# Designing a nanobody against phosphate acetyltransferase

The target was phosphate acetyltransferase from Helicobacter pylori, and the sequence used may represent just one domain of the enzyme.

Target sequence: MGLEKKAKKQIKKVVLPESEDERILKAAHRLNAMGAVGLILLGDKEAINSKNLNLNLENVEIIDPSTSHYREEFANSLYELRKSKGLSEQEAEQLVLDKTYFATMLVHSGYAHAMVSGVNHS

The site lay on a group of helices and their adjoining loops. It included the target's basic Arg82 and Lys85, several leucines, and a helical stretch running from Thr100 to His108.

The binder was a nanobody of 118 residues, numbered here sequentially along the chain rather than by an antibody scheme.

Starting sequence: QVKLEESGGGLVQAGGSLRLSCAASGSTSRILDMGWFRQAPGKEREFVADIMGPGGLIYYADSVKGRFTIYRDNYKNTVYLQMNSLKPEDTAVYYCNATDLGTGRQYWGQGTQVTVSS

In silico complex, binder last:
């Protein structure tokens, strides 16, 4: 787990969904070294490790949306949020496999406090 | 604190066109799901169109598909609704809606009147 502040046990967690981007992995390394926040990377752990970037991602949680046990919960939550706008249950199940939607649902459900996104398309 | 301001409503003849604008101000680095609802007199507010935050997925109500187009200008933090082939049934107050997908919090504009005369 991470370090604790005595006031309380919640470590702020930040999700970084764009783990294919080396800039994101380098940012994760720098943030991990600071020790002030917990980090969640979305992606396949073996694919991330195979990039061999000599980065210290110790204590960084890596979640693959395609195999995560959160999938059902997040699909249901996304459906409830958007069913009035025409989203179907089947569409929600597919959308939560997308890293951006999965990260959004991590924040929505309280498992993360924030996400950092947007560098992969600049 | 996101604040929404609609514009572009007015009176138009059936078959005509209008473009609505909704400018978002406040913290604009947030992931916002932005769109439009409308409410005719005596009716419940109904969904019209929506464009999601990053990724830009777009949804339309069946009653407006093919006639209305939603799009966003990221530099202006503004979402637009182009309304073509307007019908008297489209007469309503149109409300901009934004949803912070991370918190589920919703924001609403004050509304802009669209009146389509036959």
């Amino acid at each position: 787990m991470g370090l604790e502040k005595k006031a309380k046990k919640q470590i702020k967690k930040v999700v970084l969904p764009e783990s294919e981007d080396e800039r994101i992995l380098k940012a994760a390394h720098r943030l991990n070294a600071m020790g002030a926040v917990g980090l969640i990377l979305l992606g396949d752990k073996e694919a991330i490790n195979s990039k061999n970037l000599n980065l210290n991602l110790e204590n960084v949680e890596i979640i693959d949306p395609s195999t995560s046990h959160y999938r059902e919960e997040f699909a249901n939550s996304l459906y409830e949020l958007r069913k009035s706008k025409g989203l179907s249950e089947q569409e929600a199940e597919q959308l939560v496999l997308d890293k951006t939607y999965f990260a959004t649902m991590l924040v929505h459900s309280g498992y993360a406090h924030a996400m950092v996104s947007g560098v992969n398309h600049s | 604190q996101v604040k929404l301001e609609e514009s572009g409503g007015g009176l138009v003849q059936a078959g005509g066109s209008l473009r609505l604008s909704c400018a978002a101000s406040g913290s604009t680095s947030r992931i916002l799901d932005m769109g439009w609802f409308r409410q005719a007199p005596g009716k419940e507010r109904e969904f019209v169109a929506d464009i999601m935050g990053p990724g830009g997925l777009i949804y339309y109500a069946d009653s407006v598909k093919g006639r209305f187009t939603i799009y966003r200008d990221n530099y202006k933090n503004t979402v637009y609704l182009q309304m073509n082939s307007l019908k008297p049934e489209d007469t309503a107050v149109y409300y901009c809606n934004a949803t912070d997908l991370g918190t589920g919090r919703q924001y609403w504009g004050q509304g802009t009147q669209v009146t389509v005369s036959s």

Each candidate carried one change and was compared with the parent sequence, meaning the best design up to that point. All structures and binding changes below were computed, not observed in experiments.

## L57K

With L57K, in CDR2, predicted binding was improved. The binder's Leu57 had rested against the target's Leu95, whereas lysine only grazed Leu95 and Tyr101. Lysine offers a flexible hydrocarbon stem with a water-friendly tip, but these faint contacts did not explain the gain. The change was carried forward.

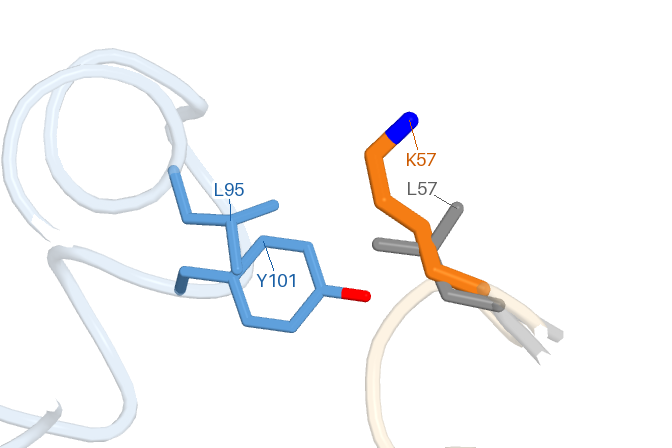
L57K is shown near the target's Leu95 and Tyr101, with the old side chain in gray, the new one in orange and target residues in blue. Throughout, dashed lines are the polar contacts of just the one model drawn; the text counts only contacts that most of the models share.

## L101Q

The CDR3 change L101Q came out far behind in the prediction. The binder's Leu101 had nestled against the target's Leu78, Leu81 and Arg82, with a backbone hydrogen bond to His108. With glutamine, the nanobody could not be placed reliably on the target. A polar amide was probably a poor match for this largely hydrophobic patch, and leucine stayed.

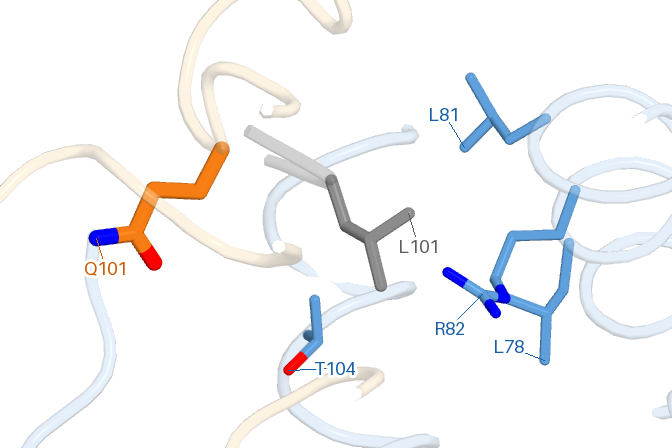
L101Q is laid onto the parent's pose beside the target's Leu78, Leu81, Arg82 and Thr104.

## Q106E

Q106E, also in CDR3, left predicted binding essentially unchanged. Neither glutamine nor glutamate held a lasting contact with the target, so the added negative charge had no evident partner. Elsewhere, the binder's Leu101 lost touch with the target's Leu78. The parent sequence was retained.

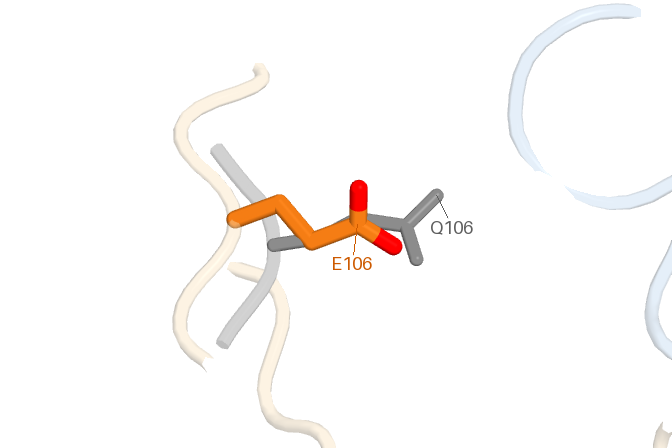
Q106E is shown with no target residue close enough to draw.

## T99S

Predicted binding was reduced by T99S in CDR3. Serine preserved the hydrogen bond that threonine made to the target's Lys85, but other contacts shifted. The binder's Asp33 gained a salt bridge to Lys85 and its Leu101 reached Val107, while its Met52, Pro54 and Leu101 parted from Leu95, Tyr101 and Leu78, respectively.

Because the hydroxyl survived, the cost may have come from losing threonine's methyl group, which can help steady a loop. Threonine was kept.

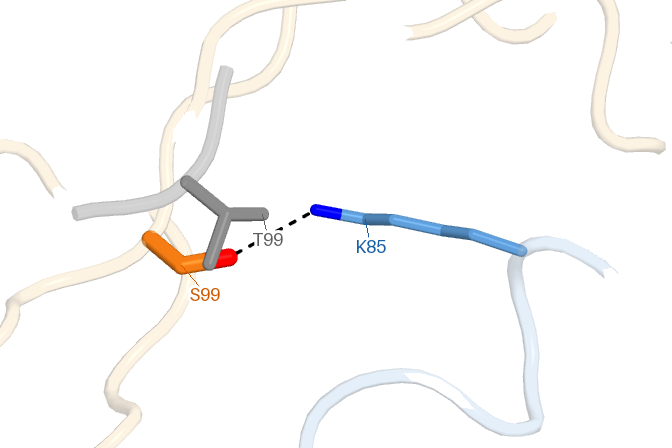
T99S is shown next to the target's Lys85.

## R30L

In CDR1, R30L made no appreciable difference to predicted binding. Arginine had only brushed the target's Val107, and leucine found no consistent partner, as might be expected at the rim of an interface. The binder's Leu101 picked up a contact with the target's Thr104, but the change was not adopted.

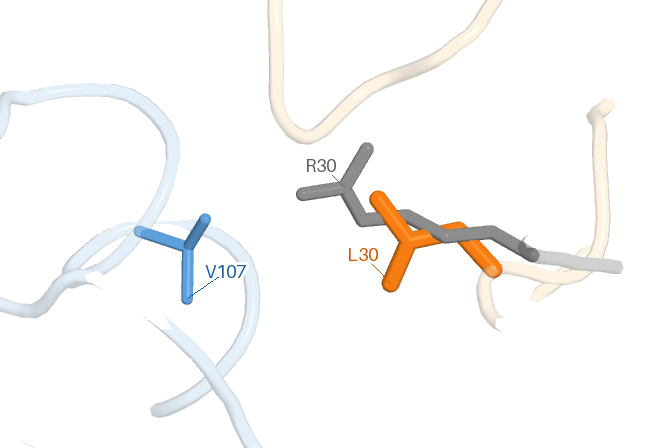
R30L is shown near the target's Val107.

## D100R

The candidate with D100R in CDR3 came out far ahead in the prediction. Neither aspartate nor arginine engaged the target persistently, and the differences lay elsewhere. The binder's Arg30 gained a hydrogen bond to the backbone of the target's His113, its Leu32 met Leu81, and its Asp33 formed a salt bridge with Lys85. Meanwhile, the binder's Asp50, Met52 and Pro54 gave up close packing with Lys85, Leu95 and Tyr101, respectively.

Reversing the charge may have altered the loop's shape or local electrostatics and so reseated the nanobody, although the contacts did not establish a cause. This became the parent sequence.

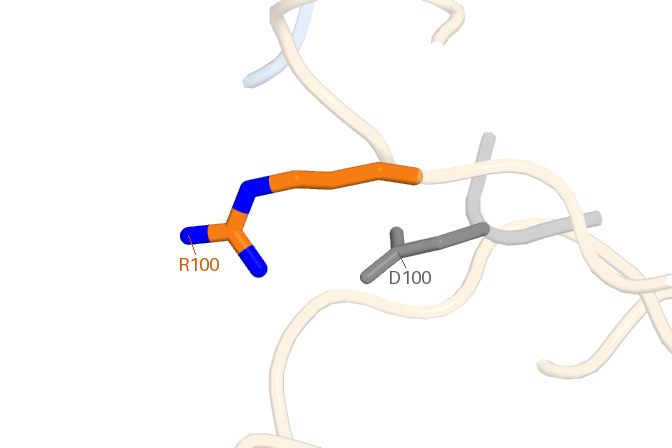
D100R is shown with no target residue within drawing range.

## M52E

M52E, in CDR2, sharply reduced predicted binding. The binder's Met52 had lain against the target's Arg82 and Tyr101. Glutamate kept those contacts and added a salt bridge to Arg82 and a hydrogen bond to Tyr101. The binder's Pro54 also reached Tyr101, but its Lys57 lost a backbone hydrogen bond to that residue and its Tyr59 drew away from Arg82.

New polar bonds must repay the cost of stripping water from a charged group. Here they probably did not, especially with the binder's Asp33 and Asp50 already paired with Arg82. The candidate was dropped.

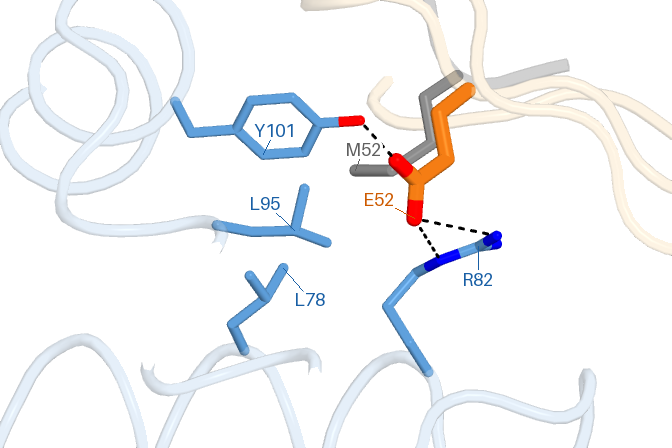
M52E is shown among the target's Leu78, Arg82, Leu95 and Tyr101.

## M52T

At the same position, M52T came out behind in the prediction. Threonine still touched the target's Arg82, but a hydrogen bond replaced methionine's packing against Tyr101. The binder's Lys57 traded its Leu95 contact and its backbone bond to Tyr101 for packing against that tyrosine, and its Leu32 reached Arg82.

Taken together, the two polar replacements suggested that this space suited a long, nonpolar side chain. Methionine remained.

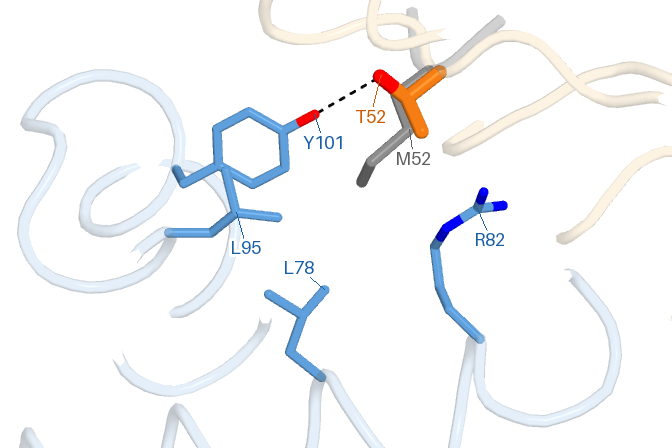
M52T is shown with the target's Leu78, Arg82, Leu95 and Tyr101 around it.

## D50T

For D50T in CDR2, predicted binding was greatly reduced. The binder's Asp50 had formed a salt bridge with the target's Arg82, and the threonine variant yielded no trustworthy binding arrangement. A neutral hydroxyl cannot balance arginine's charge as a carboxylate does, so that pairing was probably an anchor. Aspartate was retained.

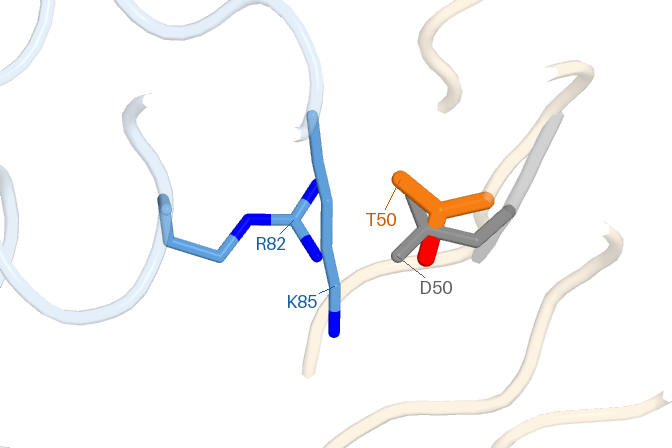
D50T is overlaid on the parent's pose near the target's Arg82 and Lys85.

## G53I

G53I, in CDR2, came out ahead in the prediction. Neither residue made sustained contact with the target, though the binder's Gln106 gained a hydrogen bond to the target's Lys85. Isoleucine restricts the backbone much more than glycine and may have steadied the loop, but direct contacts offered no explanation. The change joined the parent sequence.

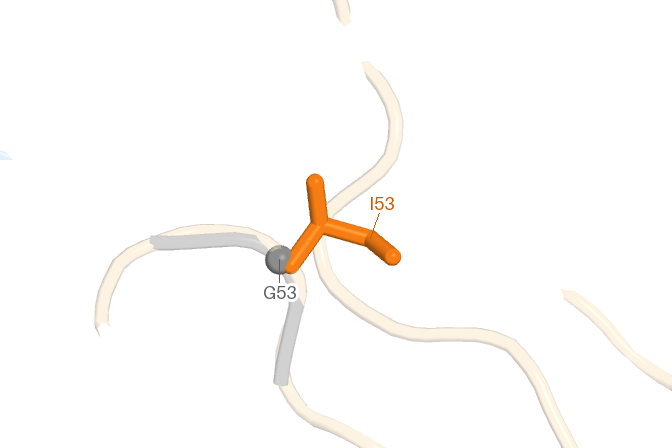
G53I is shown with no target residue near enough to appear.

## R30P

Predicted binding was about the same with R30P in CDR1. Proline lost arginine's hydrogen bond to the backbone of the target's His113 and made no regular contact of its own. At the target's Lys85, a salt bridge from the binder's Asp50 appeared as the bond from its Gln106 disappeared. The His113 bond seemed dispensable, but the change was not taken up.

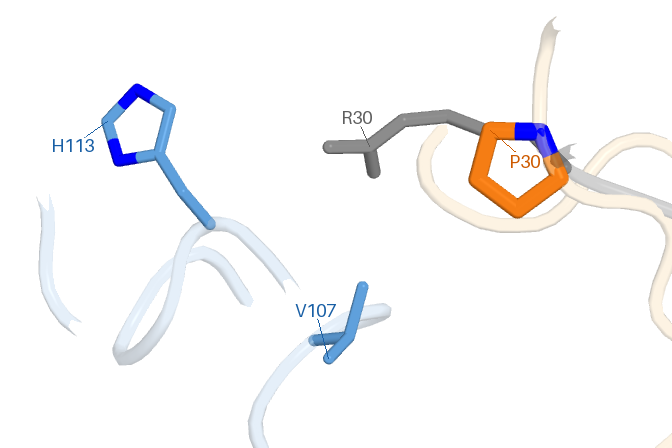
R30P is shown beside the target's Val107 and His113.

## L32F

The CDR1 change L32F came out level in the prediction. Leucine had touched the target's Leu81, and the larger phenylalanine reached Arg82 and Thr104 as well. However, the binder's Lys57 lost its backbone bond to Tyr101 and its Gln106 lost the bond to Lys85. These losses may have offset the wider packing, and leucine stayed.

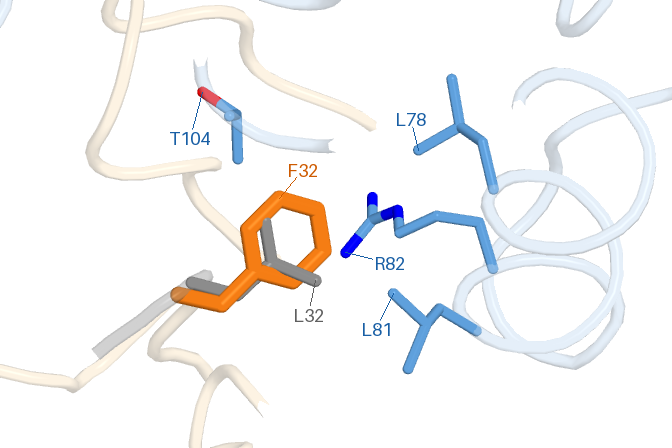
L32F is shown with the target's Leu78, Leu81, Arg82 and Thr104.

## R30K

R30K, back at the CDR1 rim, had little effect on predicted binding. Lysine preserved both the positive charge and the hydrogen bond to the backbone of the target's His113, while the binder's Lys57 lost its backbone bond to Tyr101. Since leucine and proline had also been tolerated, position 30 appeared undemanding. The parent sequence stood.

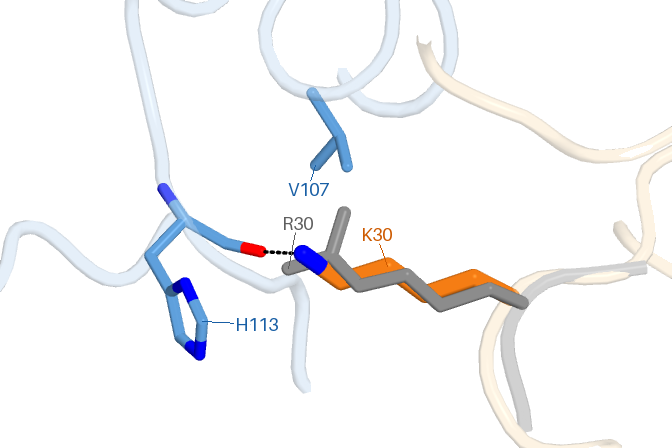
R30K is shown near the target's Val107 and His113.

## K57L

Restoring leucine in CDR2 with K57L left predicted binding roughly unchanged. By this stage, lysine lay against the target's Leu95 and made a backbone hydrogen bond to Tyr101, whereas leucine made nonpolar contact with both. The binder's Asp50 gained a salt bridge to Lys85, its Gln106 lost the bond to that residue, and its Leu101 left Val107.

Lysine was kept, but its earlier advantage was no longer apparent. The value of a change can depend on the rest of the sequence.

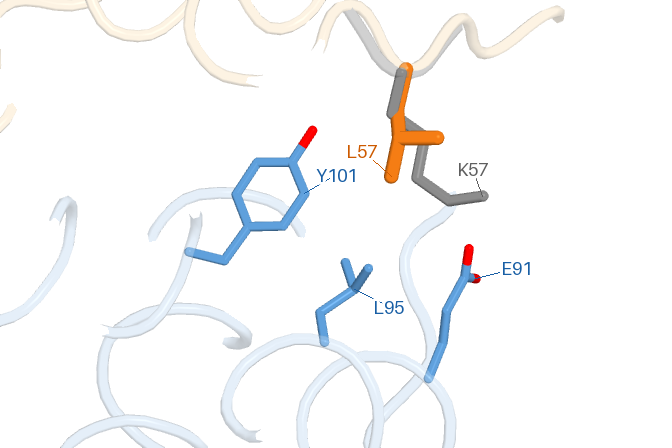
K57L is shown beside the target's Glu91, Leu95 and Tyr101.

## L101M

With L101M in CDR3, the candidate was neither ahead nor behind in the prediction. Leucine now sat against the target's Thr104, Val107 and His108. Methionine kept the Thr104 and Val107 contacts but not the one with His108, and the binder's Gln106 lost its bond to Lys85. Set beside the glutamine result, this suggested that hydrophobic character mattered more than exact shape. Leucine was retained.

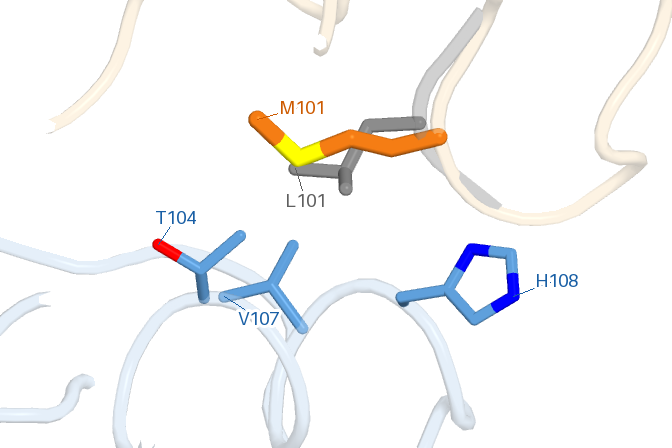
L101M is shown with the target's Thr104, Val107 and His108.

## R105G

No real shift in predicted binding followed R105G in CDR3. Neither residue had a stable partner on the target, although the binder's Lys57 lost its backbone bond to Tyr101 and its Leu101 moved off Val107. Removing this arginine at no clear cost argued against a simple preference for positive charge in CDR3. The change was not carried forward.

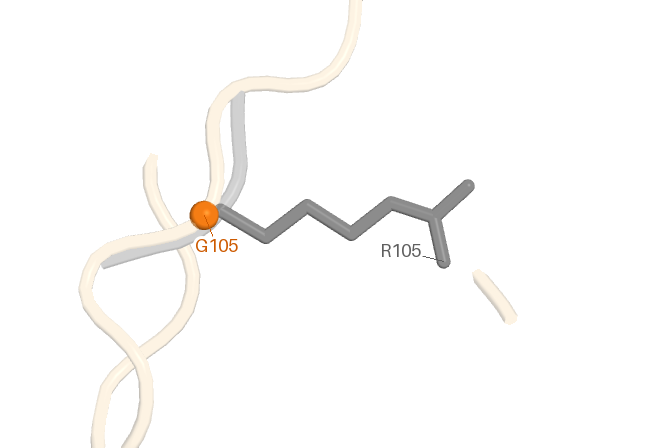
R105G is shown with no target residue close enough to include.

## The resulting design

The best design combined L57K, D100R and G53I. Its predicted binding was greatly improved over the start, and its interface was modelled with confidence.

Final sequence: QVKLEESGGGLVQAGGSLRLSCAASGSTSRILDMGWFRQAPGKEREFVADIMIPGGKIYYADSVKGRFTIYRDNYKNTVYLQMNSLKPEDTAVYYCNATRLGTGRQYWGQGTQVTVSS

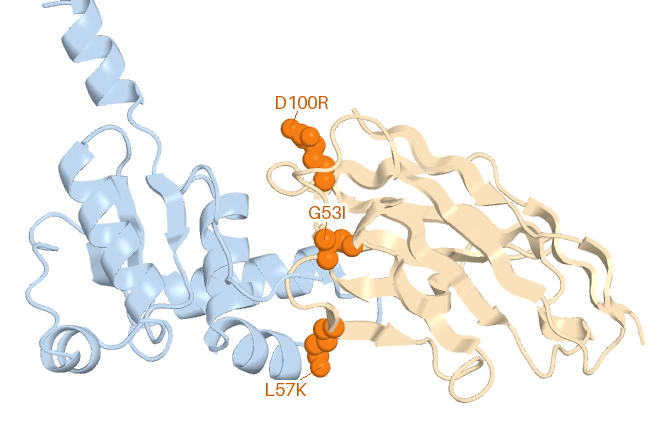
The whole final complex is shown with the target in pale blue, the binder in pale orange and side chains that differ from the start as orange spheres.

## What this target wants from a binder

The predictions favored acidic and polar partners for the target's Arg82 and Lys85. In the final model, the binder's Asp50 paired with Arg82 and its Asp33 with both. Its Asn97, Thr99 and Gln106 hydrogen-bonded to Lys85, which was flanked by framework residues Phe37 and Phe47, while its Tyr59 touched Arg82 and Leu87 and hydrogen-bonded to Glu91. Among these binder positions, the comparisons supported aspartate at 50 and threonine at 99. Position 106 tolerated glutamate in an earlier parent, and the others were not varied.

The predictions also favored nonpolar side chains at two binder positions: methionine at 52, against the target's Arg82 and Tyr101, and leucine or methionine at 101, against Thr104 and Val107. Arginine at 100 and isoleucine at 53 helped, apparently indirectly. Positions 30, 32 and 105 tolerated the replacements tried, and lysine's advantage at 57 depended on context.

On this computed evidence, the changes to avoid were removing the carboxylate at 50, trimming threonine to serine at 99, and putting polar residues at 52 or 101, even where they offered a new hydrogen bond or salt bridge, as they did at 52.